# Shaping a nanobody against a STAS domain

How does a binder cover a greasy surface that has charges set into it? The target, a STAS domain protein from Planctomycetota, offers a patch of helix and loop where leucine, isoleucine and alanine lie beside aspartate. Nonpolar side chains gain from burial, whereas a carboxylate stripped of water needs a polar partner.

Target sequence: MVTTTTQGAVAVLAVDAPLNAESSDALRSAVEALPRIGRPQLVIDLSGVPLIDSAGCEALLDVRDSVCDIGGACCLAGVAPLCRDILWAAGLDEGFDVFQGTKEAVASYAR

Starting nanobody: QVQLQESGGGLVEAGGSLRLSCLGSGLVSSIIINGWFRQAPGKEREFVASINSIGGRTNYADSVKGRFTISRDNAKNTVYLQMSSLKPEDTAVYYCAGLTRRLDIVWGQGTQVTVSS

Here is the predicted structure of the unmutated complex.
Amino acid sequence: MVTTTTQGAVAVLAVDAPLNAESSDALRSAVEALPRIGRPQLVIDLSGVPLIDSAGCEALLDVRDSVCDIGGACCLAGVAPLCRDILWAAGLDEGFDVFQGTKEAVASYAR
Amino acid sequence: QVQLQESGGGLVEAGGSLRLSCLGSGLVSSIIINGWFRQAPGKEREFVASINSIGGRTNYADSVKGRFTISRDNAKNTVYLQMSSLKPEDTAVYYCAGLTRRLDIVWGQGTQVTVSS
């Protein structure tokens, strides 16, 4: 459901299910389990997510805000067209940097 | 409260065409994105097409681009999926979906589409 990997200093959290109440809890738990060494650099990989509901939108905001509150950064990767429209309808479309895939998202942190 | 009801499913030969309908009832003005998903036996439900109520922007899965067209008739509270050049791999139960302004998902009960080779 949620898989955590690391590429250098960047944590990649891949969701492989609809982003709803259950998977949102898993996402939050994965973020909370990340090492607290320095300022977190996070990619949420949504390429396996076919649908996002209100709980999913809240979770994305919660994760972004919690990471940014401690000086870190959070971006999205692999957002499918329907999910992009859902995020737009929810007013979240300009609240995240969005990349085509995890490689581009991870590279964004290297400058 | 919004209810969605699919119709138009059936058996069709490969290369054929079929039009699915999704009739909305109740508080249909609350729907901001309409979509079609499908689920083949033993597979997970997958996205097929969507249409926004504002602006009319459409999206299609790569597997159906150029063959399927989603459209909406607001006067009839109906969303259509026109399927052309059908293939056996298009066989599935097709579900109509609606995303409400509150970001809740409403599903229909599904309609079977079977494409014979």

All structures and binding effects here are computed predictions, with no measurement behind them. Numbering runs sequentially along each chain, without an antibody scheme.

At the start, the binder's framework residues Phe37, Phe47 and Trp107 cover target Leu51 and Leu82, while its CDR loops reach the region around Asp85, Ile86 and Ser54. Each mutant is made from, and compared with, the best design so far, called the reference. Changes always refer to the binder.

## S50D

What happens when CDR2's Ser50 becomes aspartate? The mutant ranks far lower. The serine only grazes target Leu82, and with aspartate there is no reliably modelled complex. A negative charge is plausibly unwelcome beside that leucine and near target Asp85.

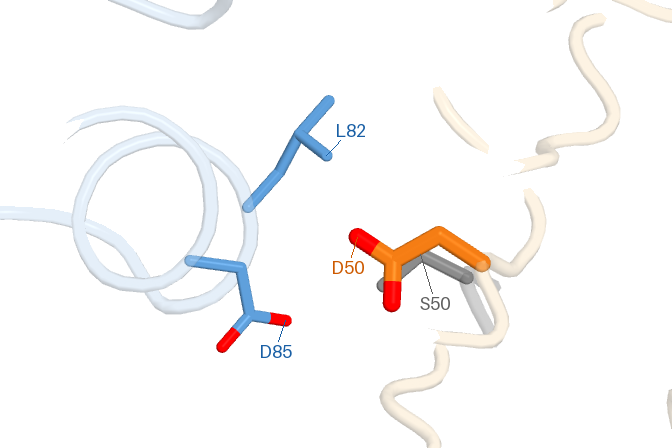
S50D beside target Leu82 and Asp85, with the old side chain gray, the new one orange and target residues blue. Throughout, dashed lines are the polar contacts of just the one model drawn; a bond that most other predictions lack is treated as absent in the text.

## I33L

Can leucine stand in for its isomer in CDR1? Predicted binding is greatly reduced. Ile33 rests against target Asp85 and Ile86, but the leucine mutant finds no dependable placement. Since the two are similarly hydrophobic, the position of the branch may matter.

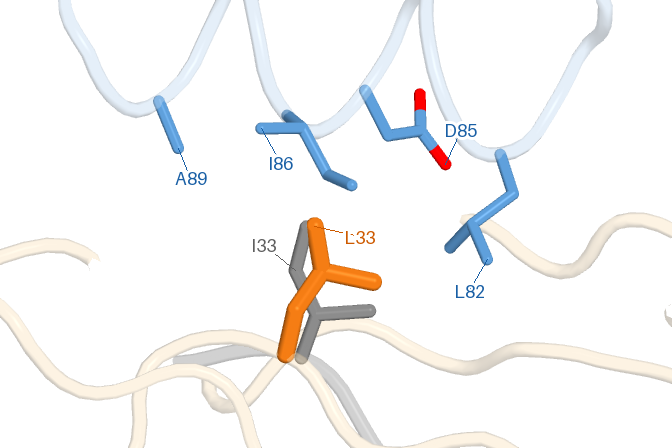
I33L near target Asp85 and Ile86.

## I33L, D104Y and I105S

How does Leu33 fare with tyrosine and serine in CDR3? This mutant scores far below the reference. Binder Asp104 originally brushes target Ser54 and Ile105 covers Leu51, while the new arrangement is uncertain. I33L is damaging alone, so the other changes cannot be judged.

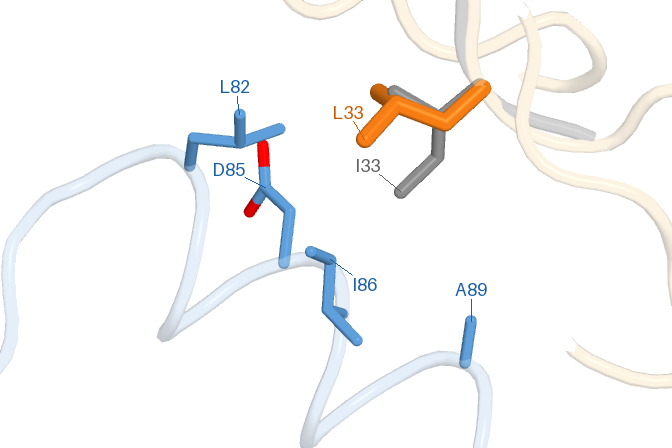
I33L, laid onto the reference pose, near target Asp85 and Ile86.

## I33V

Will valine serve at position 33? It is predicted to destabilize the complex severely, and no trustworthy binding mode emerges. Valine keeps isoleucine's branching but lacks a carbon, suggesting that the fit against target Asp85 and Ile86 depends on reach as well as shape.

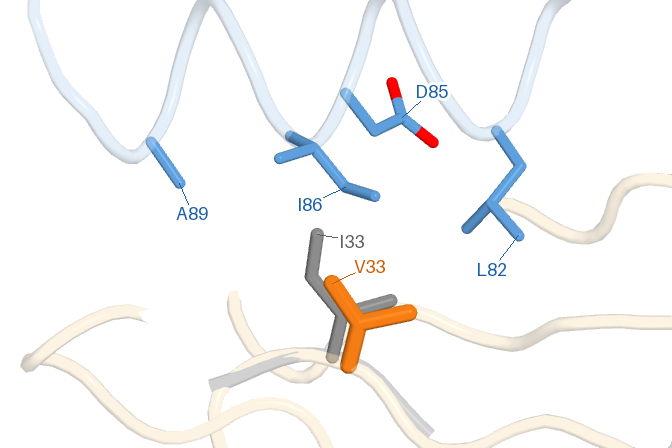
I33V near target Asp85 and Ile86.

## N59F

What does an aromatic ring do at CDR2 position 59? The mutant ranks far lower. Asn59 leans on target Pro81 and hydrogen-bonds to Asp85, whereas the phenylalanine version cannot be placed with confidence. The ring cannot donate that bond, a likely cost beside a carboxylate.

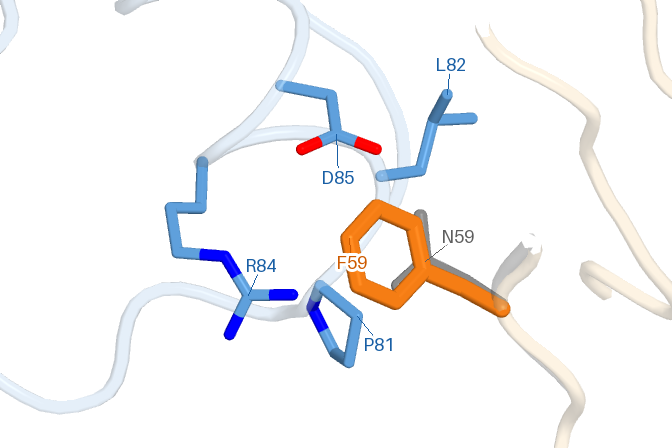
N59F, laid onto the reference pose, near target Pro81 and Asp85.

## L99S

Can CDR3's Leu99 become small and polar? Predicted binding is sharply reduced. Leucine meets target Ile86, and with serine the docking becomes unreliable. A short hydroxyl side chain would probably leave that nonpolar surface poorly covered.

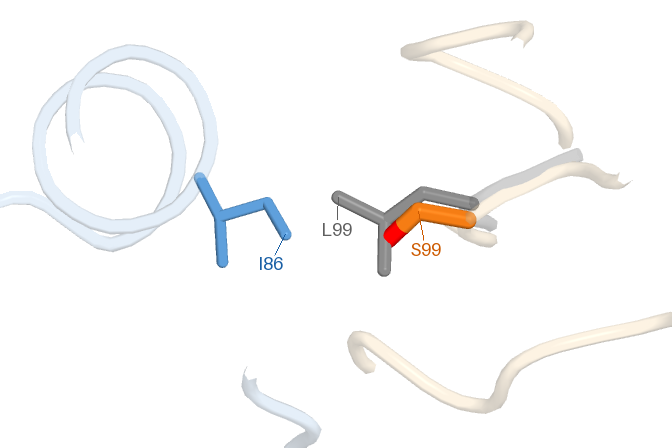
L99S next to target Ile86.

## L99F, R102H and I105M

What if CDR3 takes phenylalanine, histidine and methionine together? The mutant scores below the reference. Phe99 still meets target Ile86, Met105 still covers Leu51, and His102 skims Ser54 as arginine does. Binder Ile32 and Ile54 gain contact with target Ala89 and Trp88 respectively, while Asn52 loses Asp85. Extra contacts evidently need not help, and no single change can be blamed.

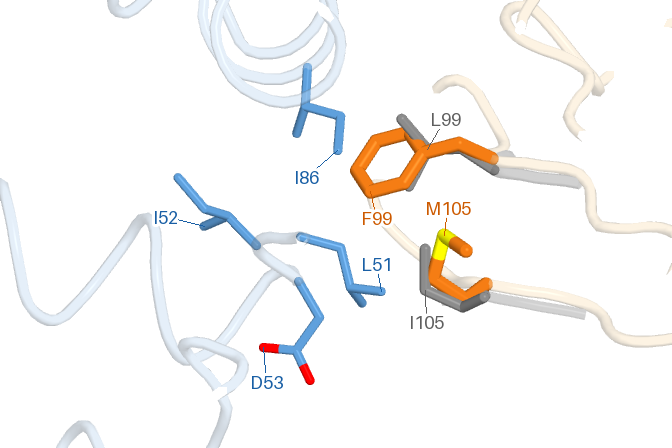
L99F and I105M near target Leu51 and Ile86.

## I105L

Is leucine equivalent to isoleucine at position 105? The mutant is predicted to bind more weakly. Both side chains lie against target Leu51, but binder Asn52 loses its contact with Asp85. The altered branching may shift how the whole nanobody sits.

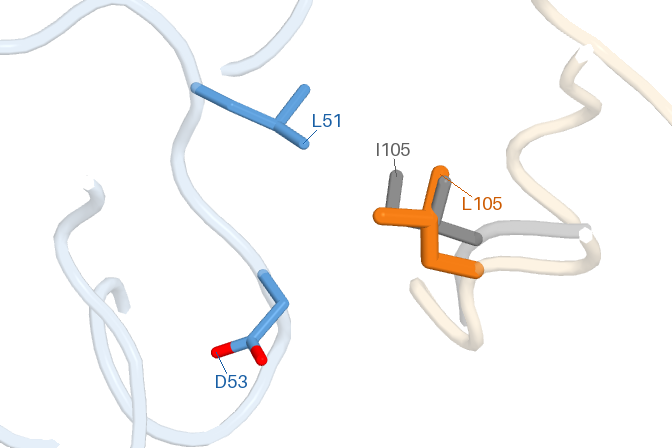
I105L beside target Leu51 and Asp53.

## L103Q

How does a polar amide do at CDR3 position 103? It ranks lower. Glutamine keeps the backbone hydrogen bond to target Ser54 and the packing against Ser54 and Ala90, but loses leucine's contact with Cys57. This spot seems to prefer a nonpolar side chain.

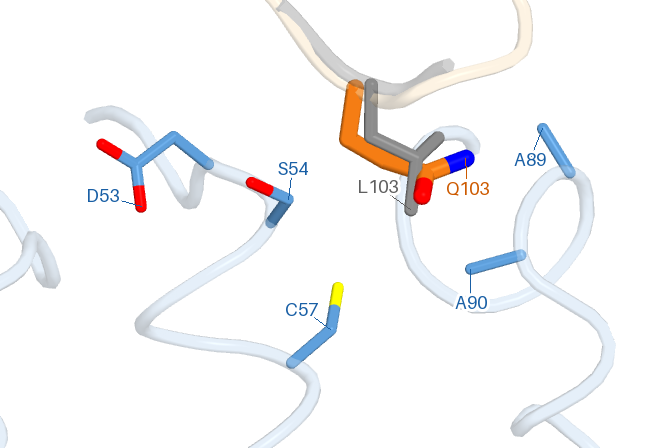
L103Q among target Ser54, Cys57 and Ala90.

## G55V

What comes of giving CDR2's Gly55 a side chain? Predicted binding is improved, and this mutant becomes the reference. Glycine has no lasting contact, whereas Val55 settles against target Trp88, as does neighboring binder Ile54. Covering the broad indole ring plausibly supplies the gain. Binder Arg57 also no longer sits close to the like charge of target Arg84, although Asn52 loses contact with Asp85.

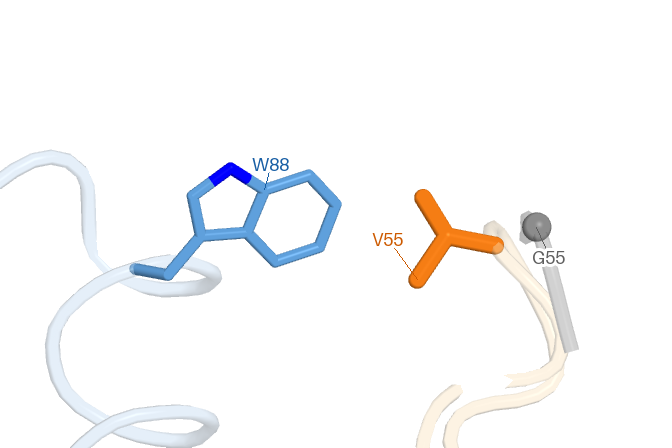
G55V beside target Trp88.

## S53L

What about leucine for CDR2's Ser53? The mutant ranks higher and takes over as the reference, carrying Val55 along. Neither serine nor leucine touches the target consistently, so contacts do not explain the gain. An effect on the loop's shape is one possibility.

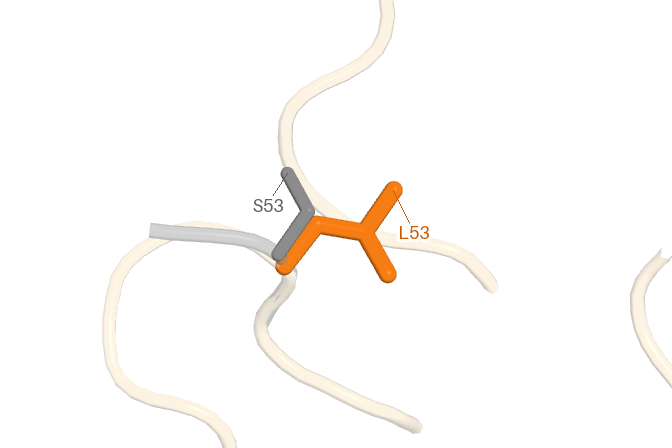
S53L, with no target residue close enough to be drawn.

## N59M

Can flexible methionine replace Asn59? Predicted binding is greatly reduced. Methionine lies against target Pro81 and Asp85, but the hydrogen bond to Asp85 disappears, and binder Ile33 loses contact with Ile86. Together with N59F, this suggests that nonpolar packing cannot substitute for the amide's bond.

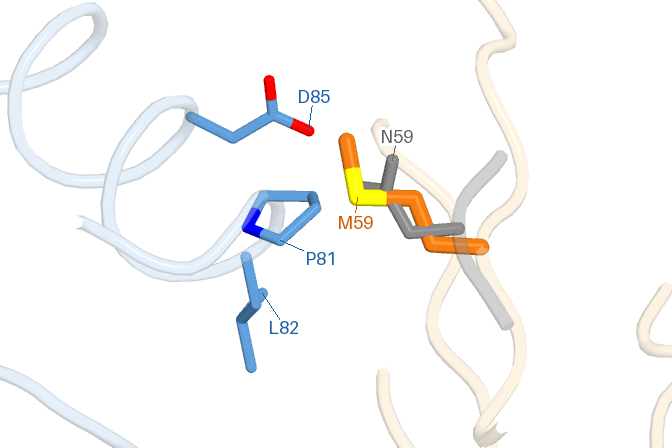
N59M near target Pro81, Leu82 and Asp85.

## I32V, I54L and R57Y

How do two aliphatic swaps combine with tyrosine for arginine? The mutant scores far below the reference. CDR1's Val32 grazes target Ala89 as isoleucine does, and Leu54 stays on Trp88. In CDR2, however, Tyr57 has no steady contact, whereas Arg57 forms a salt bridge with target Asp85. Losing that charge pair is the likeliest cause, though it is not isolated.

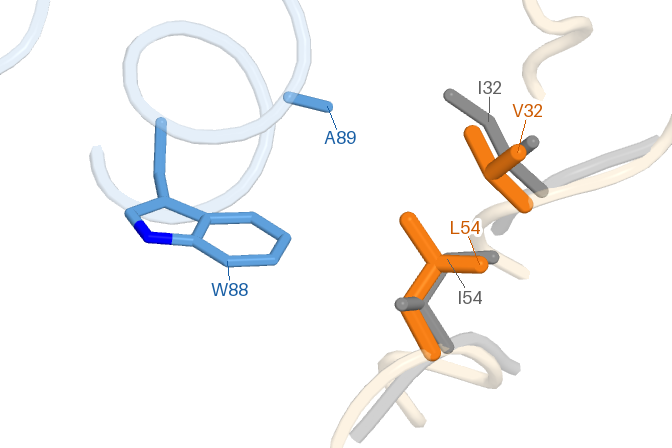
I54L and I32V near target Trp88 and Ala89.

## I33L with Leu53 and Val55

Does the remodelled CDR2 alter the response to Leu33? The mutant is predicted to bind far more weakly. This time leucine is modelled against target Asp85 and Ile86, the same partners isoleucine has. The contacts leave the loss unexplained, so a finer difference in fit may be responsible.

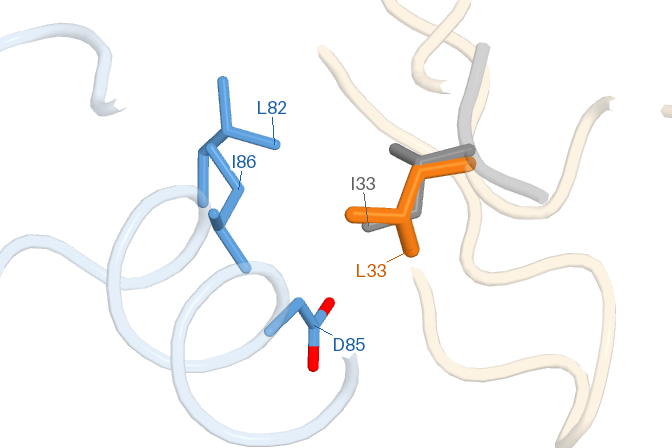
I33L near target Leu82, Asp85 and Ile86.

## L99I, L103V and D104E

What do three conservative changes in CDR3 achieve? Together they are predicted to stabilize the complex, and all enter the new reference. Ile99 keeps leucine's contact with target Ile86. Val103 retains the backbone bond to Ser54 and the packing on Ser54, Cys57 and Ala90, and also reaches Asp53. Glu104 gives up aspartate's faint contact with Ser54. The credit belongs to the set.

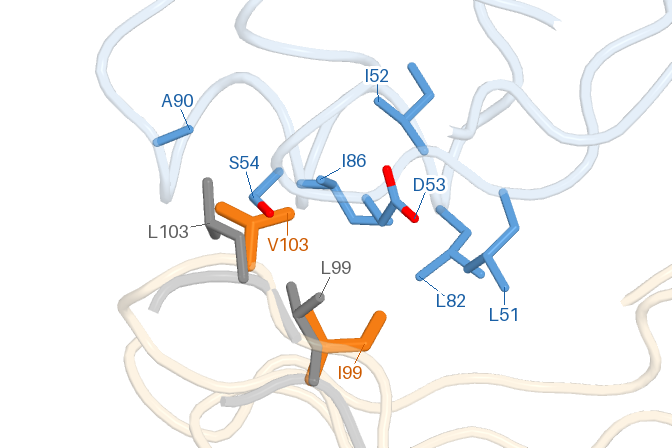
L103V and L99I near target Asp53, Ser54, Ile86 and Ala90.

## V103L

What happens if position 103 returns to leucine? Predicted binding is essentially unchanged, and Val103 stays. Leucine drops the contact with target Asp53 but keeps the others, including the backbone bond. The preceding gain therefore probably owes more to Ile99, Glu104 or both.

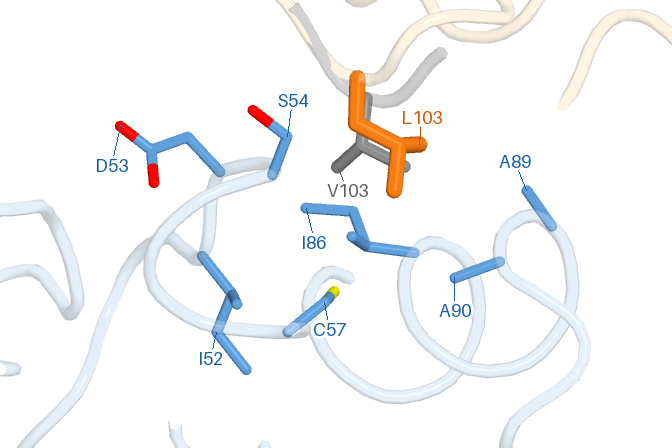
V103L among target Asp53, Ser54, Cys57 and Ala90.

## I32F, I33F and I54V

How does the binder take paired phenylalanines in CDR1 and valine in CDR2? The mutant ranks far lower, with no credible docked structure. In the reference, Ile32 brushes target Ala89, Ile33 meets Asp85 and Ile86, and Ile54 covers Trp88. Given its earlier sensitivity, position 33 is the main suspect, but any of these changes could contribute.

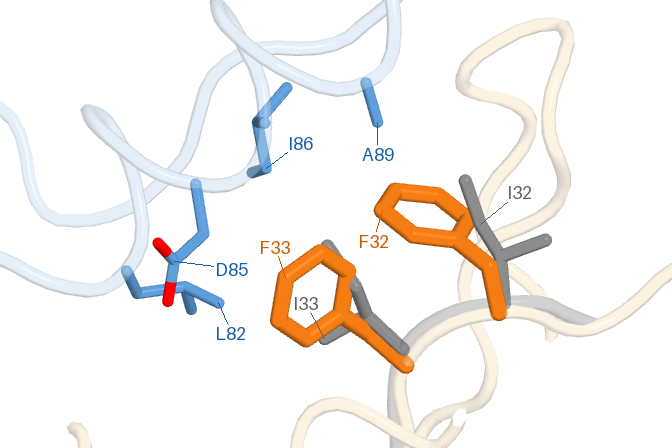
I33F and I32F near target Asp85, Ile86 and Ala89.

## I33F, S50T and V103H

What about Phe33 alongside threonine and histidine? Predicted binding is severely reduced, and the binder's placement is uncertain. Besides replacing Ile33, the changes enlarge Ser50 beside target Leu82 and put a polar ring where Val103 meets Cys57 and Ala90. Each could disturb the fit, and their effects cannot be separated.

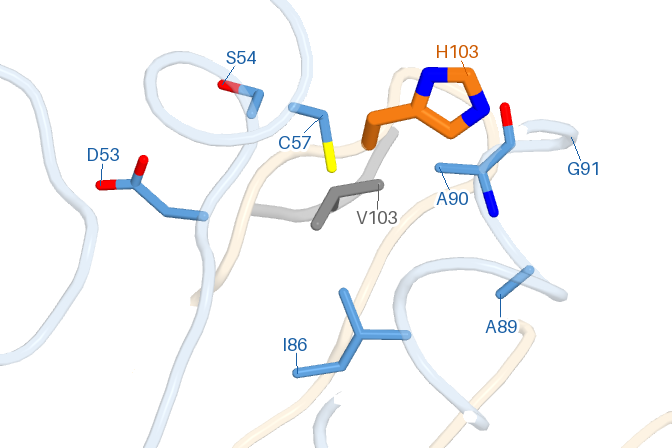
V103H near target Ser54, Cys57 and Ala90.

## I54L

What does leucine do alone at position 54? The mutant scores about level with the reference, which keeps Ile54. Either side chain rests on target Trp88, so this contact appears tolerant of shape. That points toward R57Y or I32V as the source of the earlier combined loss.

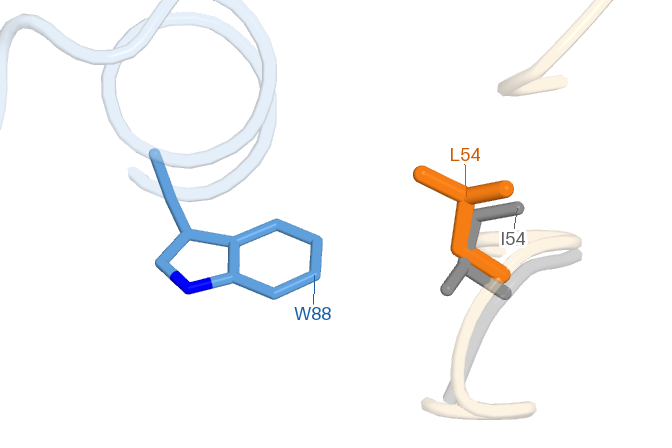
I54L beside target Trp88.

## The resulting design

The best design carries S53L, G55V, L99I, L103V and D104E. It ranks far higher than the starting nanobody, and its interface is predicted with confidence.

Final sequence: QVQLQESGGGLVEAGGSLRLSCLGSGLVSSIIINGWFRQAPGKEREFVASINLIVGRTNYADSVKGRFTISRDNAKNTVYLQMSSLKPEDTAVYYCAGITRRVEIVWGQGTQVTVSS

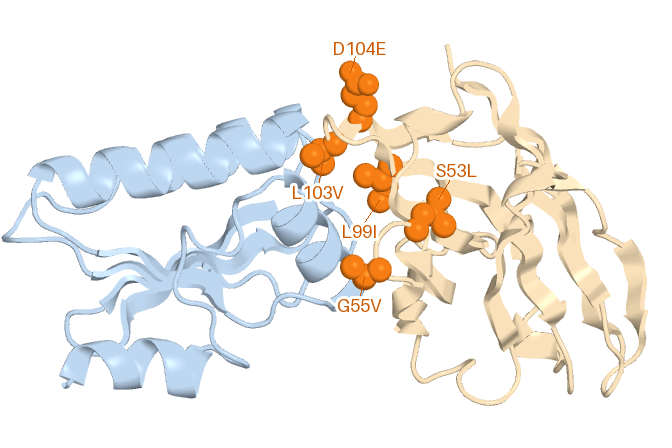
The whole final complex, with the target pale blue, the binder pale orange and side chains that differ from the start as orange spheres.

## What this target wants

The predictions favor nonpolar coverage around a well-partnered Asp85. That target carboxylate takes a salt bridge from binder Arg57 and a hydrogen bond from Asn59, with Asn52 and Ile33 packed alongside. Position 33 favors isoleucine over even its closest relatives.

Target Ile86 is best served by isoleucine or leucine at binder position 99, and Leu51 by Ile105. Framework Phe37, Phe47 and Trp107, never varied here, complete the cover over Leu51 and Leu82. Position 103 accepts valine or leucine against target Cys57 and Ala90 while its backbone bonds to Ser54. Target Trp88 favors valine at binder position 55, with isoleucine or leucine at 54. Leu53 helps without an evident contact.

The predictions argue against a negative charge at binder position 50, nonpolar replacements for Asn59, polar side chains at 99 or 103, and any assumption that leucine and isoleucine are interchangeable at 33 or 105.